Sequence changes in a minibinder directed at a bacterial cyclophilin-like domain

The target is a bacterial cyclophilin-like domain-containing protein, or possibly one domain of it. Its binding site spans several strands and adjoining loops, where aromatic and aliphatic side chains lie beside stretches rich in glycine and serine. All structures and effects on binding described here are computed rather than measured.

Target sequence: MQITVSTNGVSIAYELNDSTASKELYAQLPMTIEVEDYGGLEKIFYPPNKLATSDTPLVKKANVGTLAYYAPWGDVVMFYKGFGSASGLYELGHAVSGADQITSLSGTIQIEKSGD

Starting sequence of the 88-residue binder: GDIVMHTFDLEEKTADIELDDVDYTLELTDITDDTATVVVTDADGNTASKEVPVDGTPFTITVDGVEFELLLYRKEDIFMLIIEVINQ

In silico complex, binder last:
Amino acid sequence: MQITVSTNGVSIAYELNDSTASKELYAQLPMTIEVEDYGGLEKIFYPPNKLATSDTPLVKKANVGTLAYYAPWGDVVMFYKGFGSASGLYELGHAVSGADQITSLSGTIQIEKSGD
Amino acid sequence: GDIVMHTFDLEEKTADIELDDVDYTLELTDITDDTATVVVTDADGNTASKEVPVDGTPFTITVDGVEFELLLYRKEDIFMLIIEVINQ
């Protein structure tokens, strides 16, 4: 499963893992949604429906381009900096192109199944 | 330095973390609607605290000559603390 995140000439492609959380995110696409920034580390959005994480691997250490779900708030997280440890994060996938453009996401973004 | 993103709630307000291969204990105390006090304790028991707004405004704290940047965010009763060593 591959998804594209885009706005105003910015485009990031993510490869999703086959976890329940990733399948539930994929099933809610397409989305037109607001992005927020936290801590100079991450861009986030809130999918309309929370994701089930029962078989989803935990993220202990994030890299640039890690795609995760922060279960405590119910947001999908696009990391643009790596960090040493985290809690409450579930791995959804990773960027396969455009990871250097994640910091440029702002305002309203489009999230689509790749090839749609 | 190294960065940690840690989740607190009203039931679990303490954590043991590692930053740049050094162990610290974190605690949230004196929680209000708009602020919380972040307490940082090193392995030797040196402790410092700072009242921090929950809106992600960056603040600094120093524990035994080690300087940290703190950003605290709150949605409902879930807190996200982002902490980084910026001077040692």

In the starting complex, binder strand 1 pairs with the backbone of the target loop from Gly84 to Ser87 and presents Ile3, Met5 and Thr7. Binder Tyr73 and Lys75 on strand 7, with Ile78 and Met80 on strand 8, gather around target Trp73, while binder Ile82 rests against target Gly39 and Leu41. Each variant is compared with the parent sequence, the best design up to that point, and every change is in the binder.

The variant p.Val4Thr/p.Tyr73Ala/p.Lys75Leu is expected to reduce affinity. Binder Ala73 still meets target Tyr38 and Trp73 but loses the tyrosine's packing and hydrogen bond at Gly39. Binder Leu75 lies against target Tyr46 and Trp73 as the lysine does, and position 4 on strand 1 remains marginal. Losing the tyrosine is a plausible cause, although the changes are not separated here.

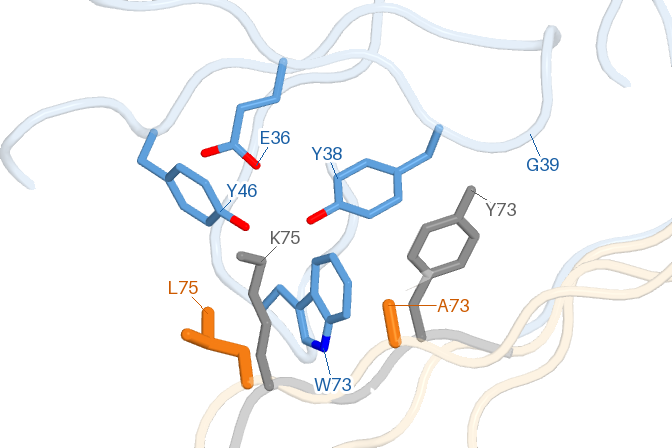
Binder changes p.Tyr73Ala/p.Lys75Leu near target Tyr38, Gly39, Tyr46 and Trp73, with old side chains in gray, new ones in orange and target residues in blue. The close-ups each come from a single predicted structure, whose polar contacts are dashed; the text follows the consensus of the predictions, so the two can differ.

With p.Met80Tyr on strand 8, computed binding goes down sharply. The methionine nestles against target Tyr70 and Trp73, whereas the variant cannot be placed on the target with confidence. A rigid, bulky ring probably does not fit where a flexible chain can adapt to its aromatic neighbours.

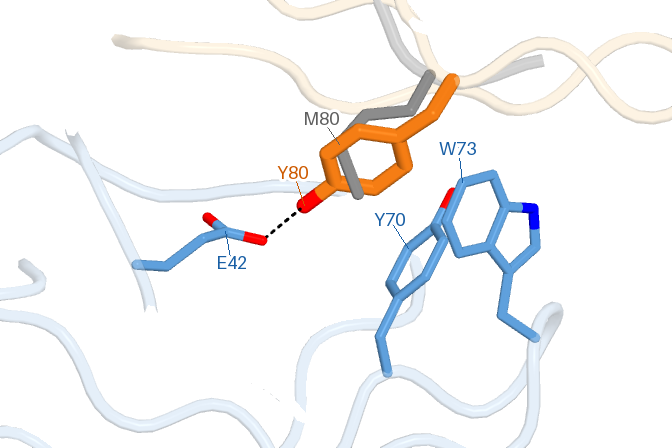
Binder change p.Met80Tyr beside target Glu42, Tyr70 and Trp73.

A binder carrying p.Tyr73Trp is less likely to bind, by the model. The indole still covers target Tyr38, Gly39 and Trp73, but the hydrogen bond to the Gly39 backbone disappears, as does that from the backbone of binder Ile78 to target Trp73. This suggests that the tyrosine hydroxyl supplies something that more aromatic surface cannot replace.

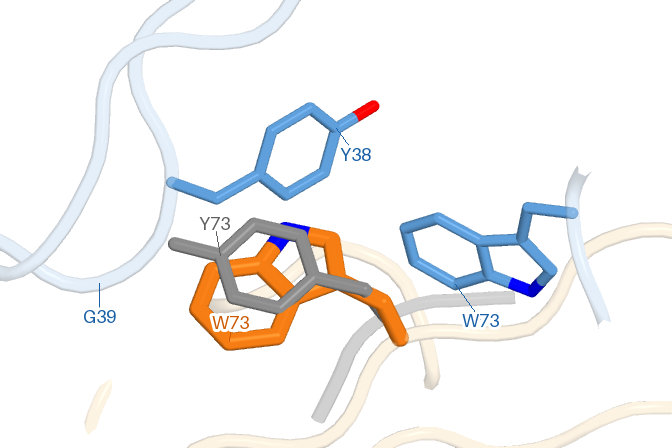
Binder change p.Tyr73Trp with target Tyr38, Gly39 and Trp73.

On strand 7, p.Lys75Val is expected to reduce affinity greatly. Lysine extends across target Tyr46 and Trp73, and its long chain suits such aromatic faces. No reliable complex emerges with valine, which may be too short to reach them.

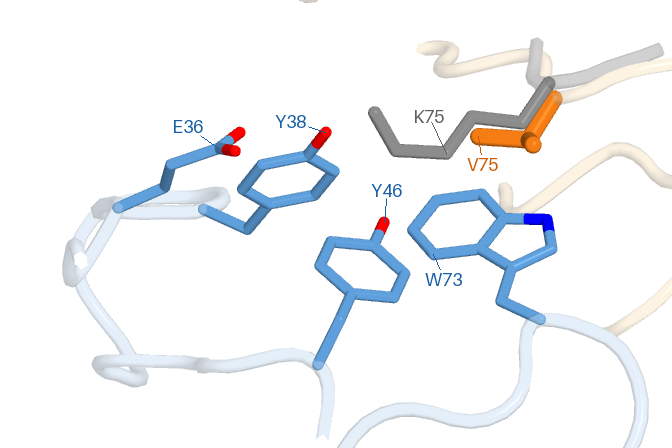
Target Tyr38, Tyr46 and Trp73 around binder change p.Lys75Val.

Computed binding goes down with p.Thr7Leu on strand 1. Threonine hydrogen-bonds to target Tyr70 and Ser87 and sits against Tyr70 and Pro72, but leucine keeps only the packing with Tyr70. Binder Met5 also loses its backbone bond to target Ser87, so the small hydroxyl-bearing residue seems to help secure this end of the strand.

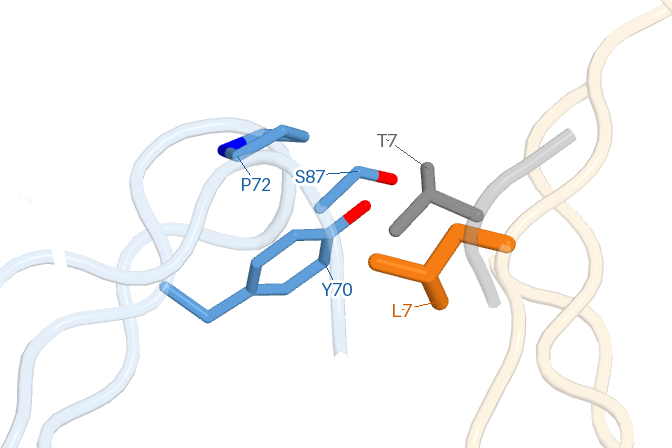
Binder change p.Thr7Leu near target Tyr70, Pro72 and Ser87.

The change p.Asp2Asn leaves computed binding essentially unchanged. Neither residue makes lasting contact with the target from this position at the start of strand 1, which may be why removing the charge matters little. The change is not retained.

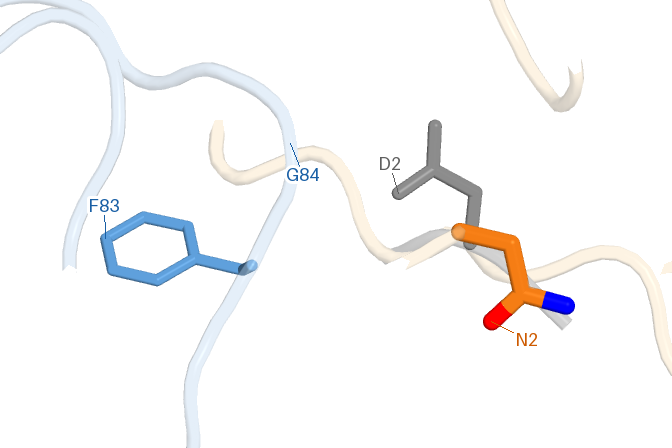
Binder change p.Asp2Asn with target Phe83 and Gly84.

By the model, the p.Lys75Gly variant is far less likely to bind. Glycine removes the side chain that lies over target Tyr46 and Trp73, and the binder's placement becomes uncertain. Valine behaves similarly, while leucine preserves that packing in a combined variant, so reach appears to matter here.

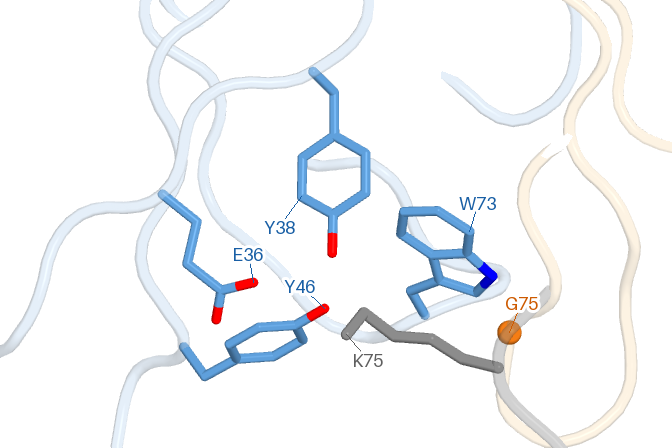
Binder change p.Lys75Gly, laid onto the pose of the parent sequence, near target Tyr38, Tyr46 and Trp73.

In the middle of strand 1, p.Met5Val is expected to reduce affinity. Methionine reaches target Tyr70, Ala86 and Leu89. Valine contacts target Phe83 instead and keeps the backbone pairing with Ser85 but not Ser87. The shorter, branched chain probably leaves this hydrophobic patch underfilled.

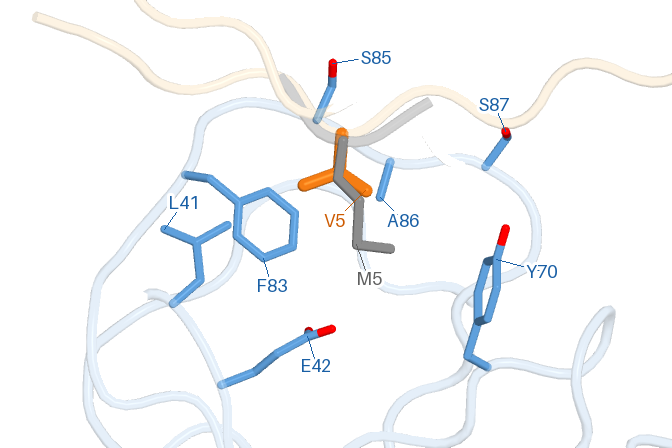
Target Tyr70, Phe83, Ser85, Ala86 and Ser87 around binder change p.Met5Val.

For p.Val4Ile/p.Met5Val/p.Ile82Ala, computed binding goes down steeply. No trustworthy pose is available from which to read new contacts. The drop exceeds that of p.Met5Val alone, perhaps because alanine also removes the bulk that binder Ile82 sets against target Gly39 and Leu41, though position 4 may contribute.

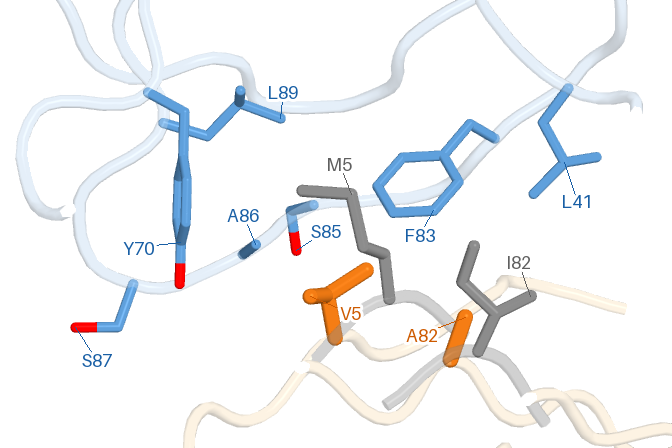
Binder changes p.Met5Val/p.Ile82Ala with target Leu41, Tyr70, Phe83 and Leu89.

The strand 8 change p.Ile78Leu makes binding less likely, by the model. Leucine retains contact with target Pro72 and Trp73 but loses the backbone hydrogen bond to Trp73, and binder Thr7 gives up side-chain bonds to target Ser87. The branching of isoleucine close to the backbone, which favors strand geometry, may help align these bonds.

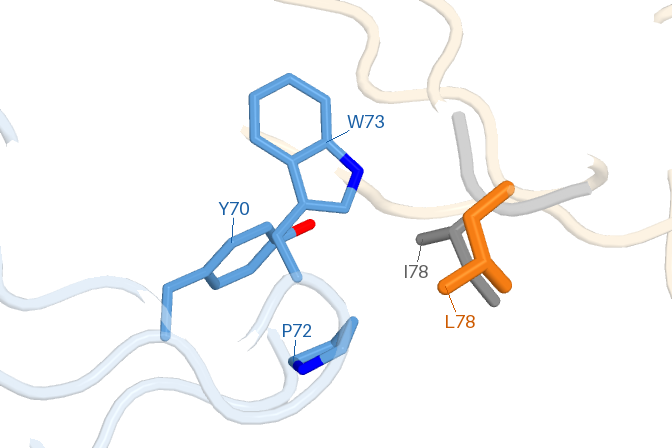
Binder change p.Ile78Leu beside target Tyr70, Pro72 and Trp73.

Together, p.Asp2Glu/p.Thr7Asn/p.Tyr73Lys are expected to reduce affinity. Binder Glu2 only grazes target Gly84, and binder Asn7 bonds to target Ser87 but leaves Tyr70 and Pro72. Binder Lys73 gains a salt bridge with target Glu36 and a backbone bond to Tyr38 while losing Gly39. The new polar contacts apparently do not repay the losses, although no single change can be blamed.

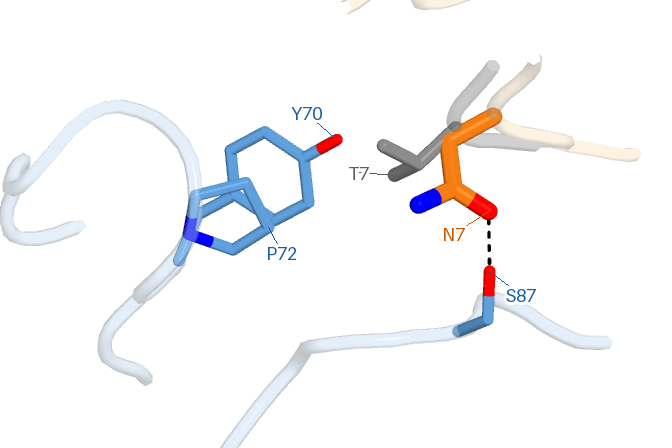
Binder change p.Thr7Asn near target Tyr70, Pro72 and Ser87.

With p.Leu71Phe/p.Arg74Glu/p.Phe79Trp, computed binding goes up, and this variant becomes the parent sequence. On strand 7, binder Phe71 settles onto target Gly39, which leucine only skims, while binder Tyr73 and Ile82 cease to pack there. Binder position 74 stays at the fringe of target Trp73, and position 79 on strand 8 loses a faint contact with target Tyr70. A flat ring suits the exposed backbone of glycine, but the gain belongs to the changes as a group.

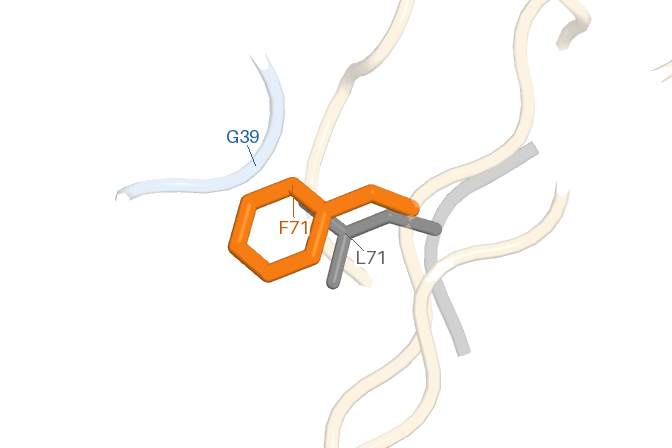
Binder change p.Leu71Phe beside target Gly39.

The p.Met5Phe variant is much less likely to bind, by the model. In the parent sequence, methionine contacts target Tyr70, Phe79, Ala86 and Leu89. Phenylalanine meets only Phe83 and Leu89 and loses the backbone pairing with target Ser85 and Ser87, while binder Thr7 also sheds bonds to that Ser87. The rigid ring may push the strand away from the loop.

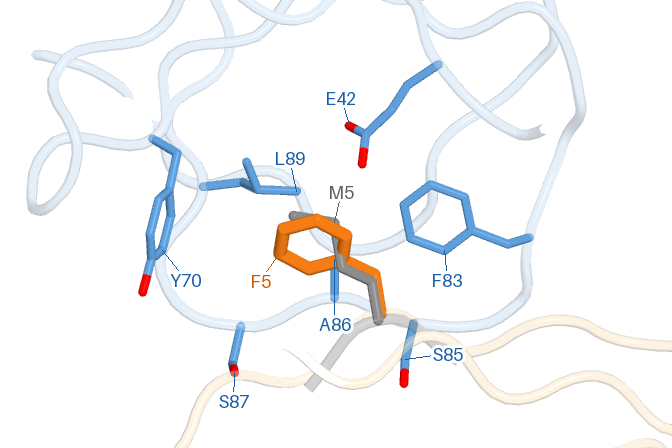
Target Tyr70, Phe83, Ser85, Ser87 and Leu89 around binder change p.Met5Phe.

Near the start of strand 1, p.Ile3Gln is expected to reduce affinity. Glutamine keeps contact with target Leu41, exchanges Phe83 for Lys81 and loses the backbone pairing with Gly84. Binder Met5 also loses its contact with target Tyr70 and its bond to Ser87. A polar amide is probably a poorer partner than isoleucine for this hydrophobic edge.

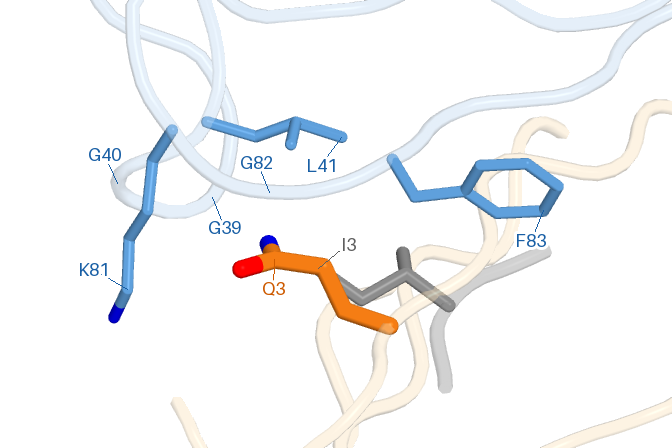
Binder change p.Ile3Gln with target Leu41, Lys81 and Phe83.

Computed binding goes down for p.Phe71Val. Valine scarcely reaches target Gly39, and binder Met80 loses contact with target Tyr38, although binder Tyr73 regains its packing against the glycine. This single change supports a role for the ring in covering that backbone.

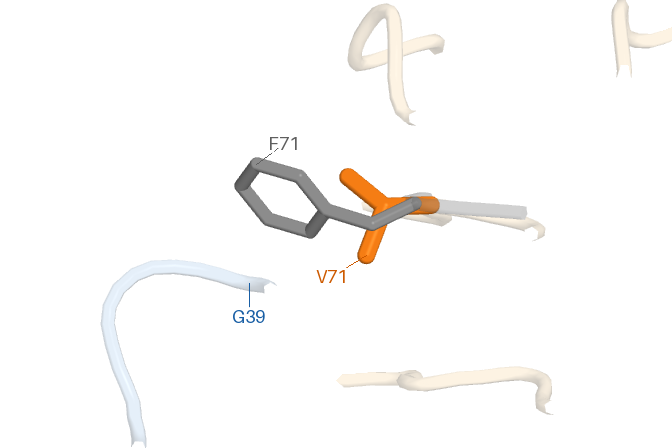
Binder change p.Phe71Val near target Gly39.

On strand 8, p.Ile82Val is expected to reduce affinity markedly. Both residues contact target Leu41, so the local contacts do not explain so large an effect. Binder Asp2 loses a bond to target Gly84, and binder Met5 loses contacts with target Tyr70 and Ser87, hinting that the smaller residue alters how strand 1 is seated.

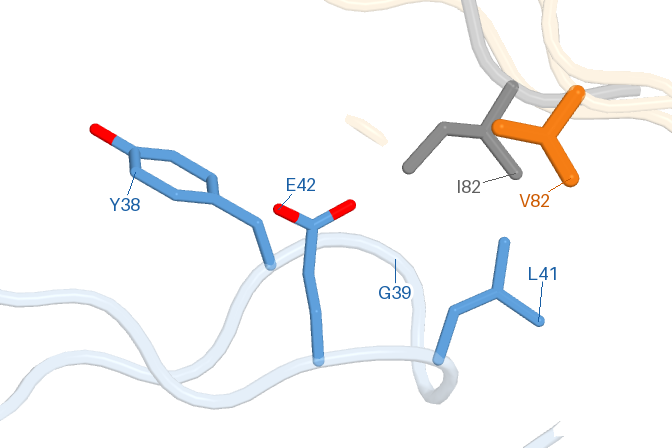
Target Tyr38, Gly39, Leu41 and Glu42 around binder change p.Ile82Val.

The p.Val4Asp variant is more likely to bind, by the model, and the change is retained. Valine brushes target Ser85, and aspartate just as lightly brushes Phe83 and Gly84. Binder Met5 gains packing with target Leu41 and Phe83, and binder Lys75 gains a backbone bond to target Trp73. Meanwhile, binder Asp2 and Ile3 lose their bonds to target Gly84, and Ile3 leaves target Phe83. The benefit may come from a shift in the strand, since the aspartate's own contacts do not account for it.

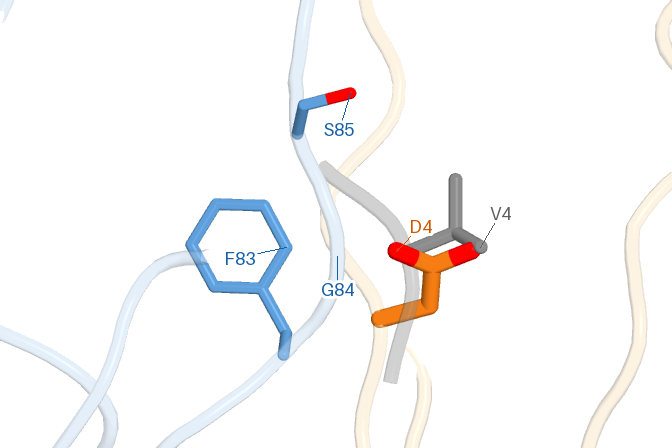
Binder change p.Val4Asp beside target Phe83, Gly84 and Ser85.

The best design overall carries p.Val4Asp/p.Leu71Phe/p.Arg74Glu/p.Phe79Trp. Its computed binding is far above that of the starting design, and its interface is predicted with confidence.

Final binder sequence: GDIDMHTFDLEEKTADIELDDVDYTLELTDITDDTATVVVTDADGNTASKEVPVDGTPFTITVDGVEFELFLYEKEDIWMLIIEVINQ

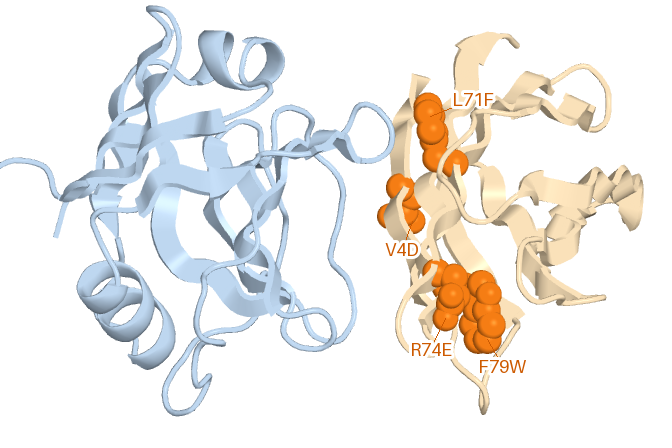
The whole final complex, with the target in pale blue, the binder in pale orange and side chains that differ from the start as orange spheres.

The predictions favor a binder whose first strand offers a hydrophobic Ile3 to target Leu41, a long, flexible Met5 to target Leu41 and Phe83, and a small, hydroxyl-bearing Thr7 to target Tyr70. Around target Trp73, they favor the reach of binder Lys75, the branching of Ile78 and the pliability of Met80. The target stretch from Tyr38 to Leu41 is best served by an aromatic ring at binder position 71, a tyrosine at 73 that bonds to the backbone of target Gly39, and a full-sized isoleucine at 82. At the margins, aspartate is preferred to valine at binder position 4, and binder Glu84 forms a salt bridge with target Lys81 whose contribution is untested. The predictions argue most strongly against aromatic rings at binder positions 5 and 80 and against short side chains at 75 and 82.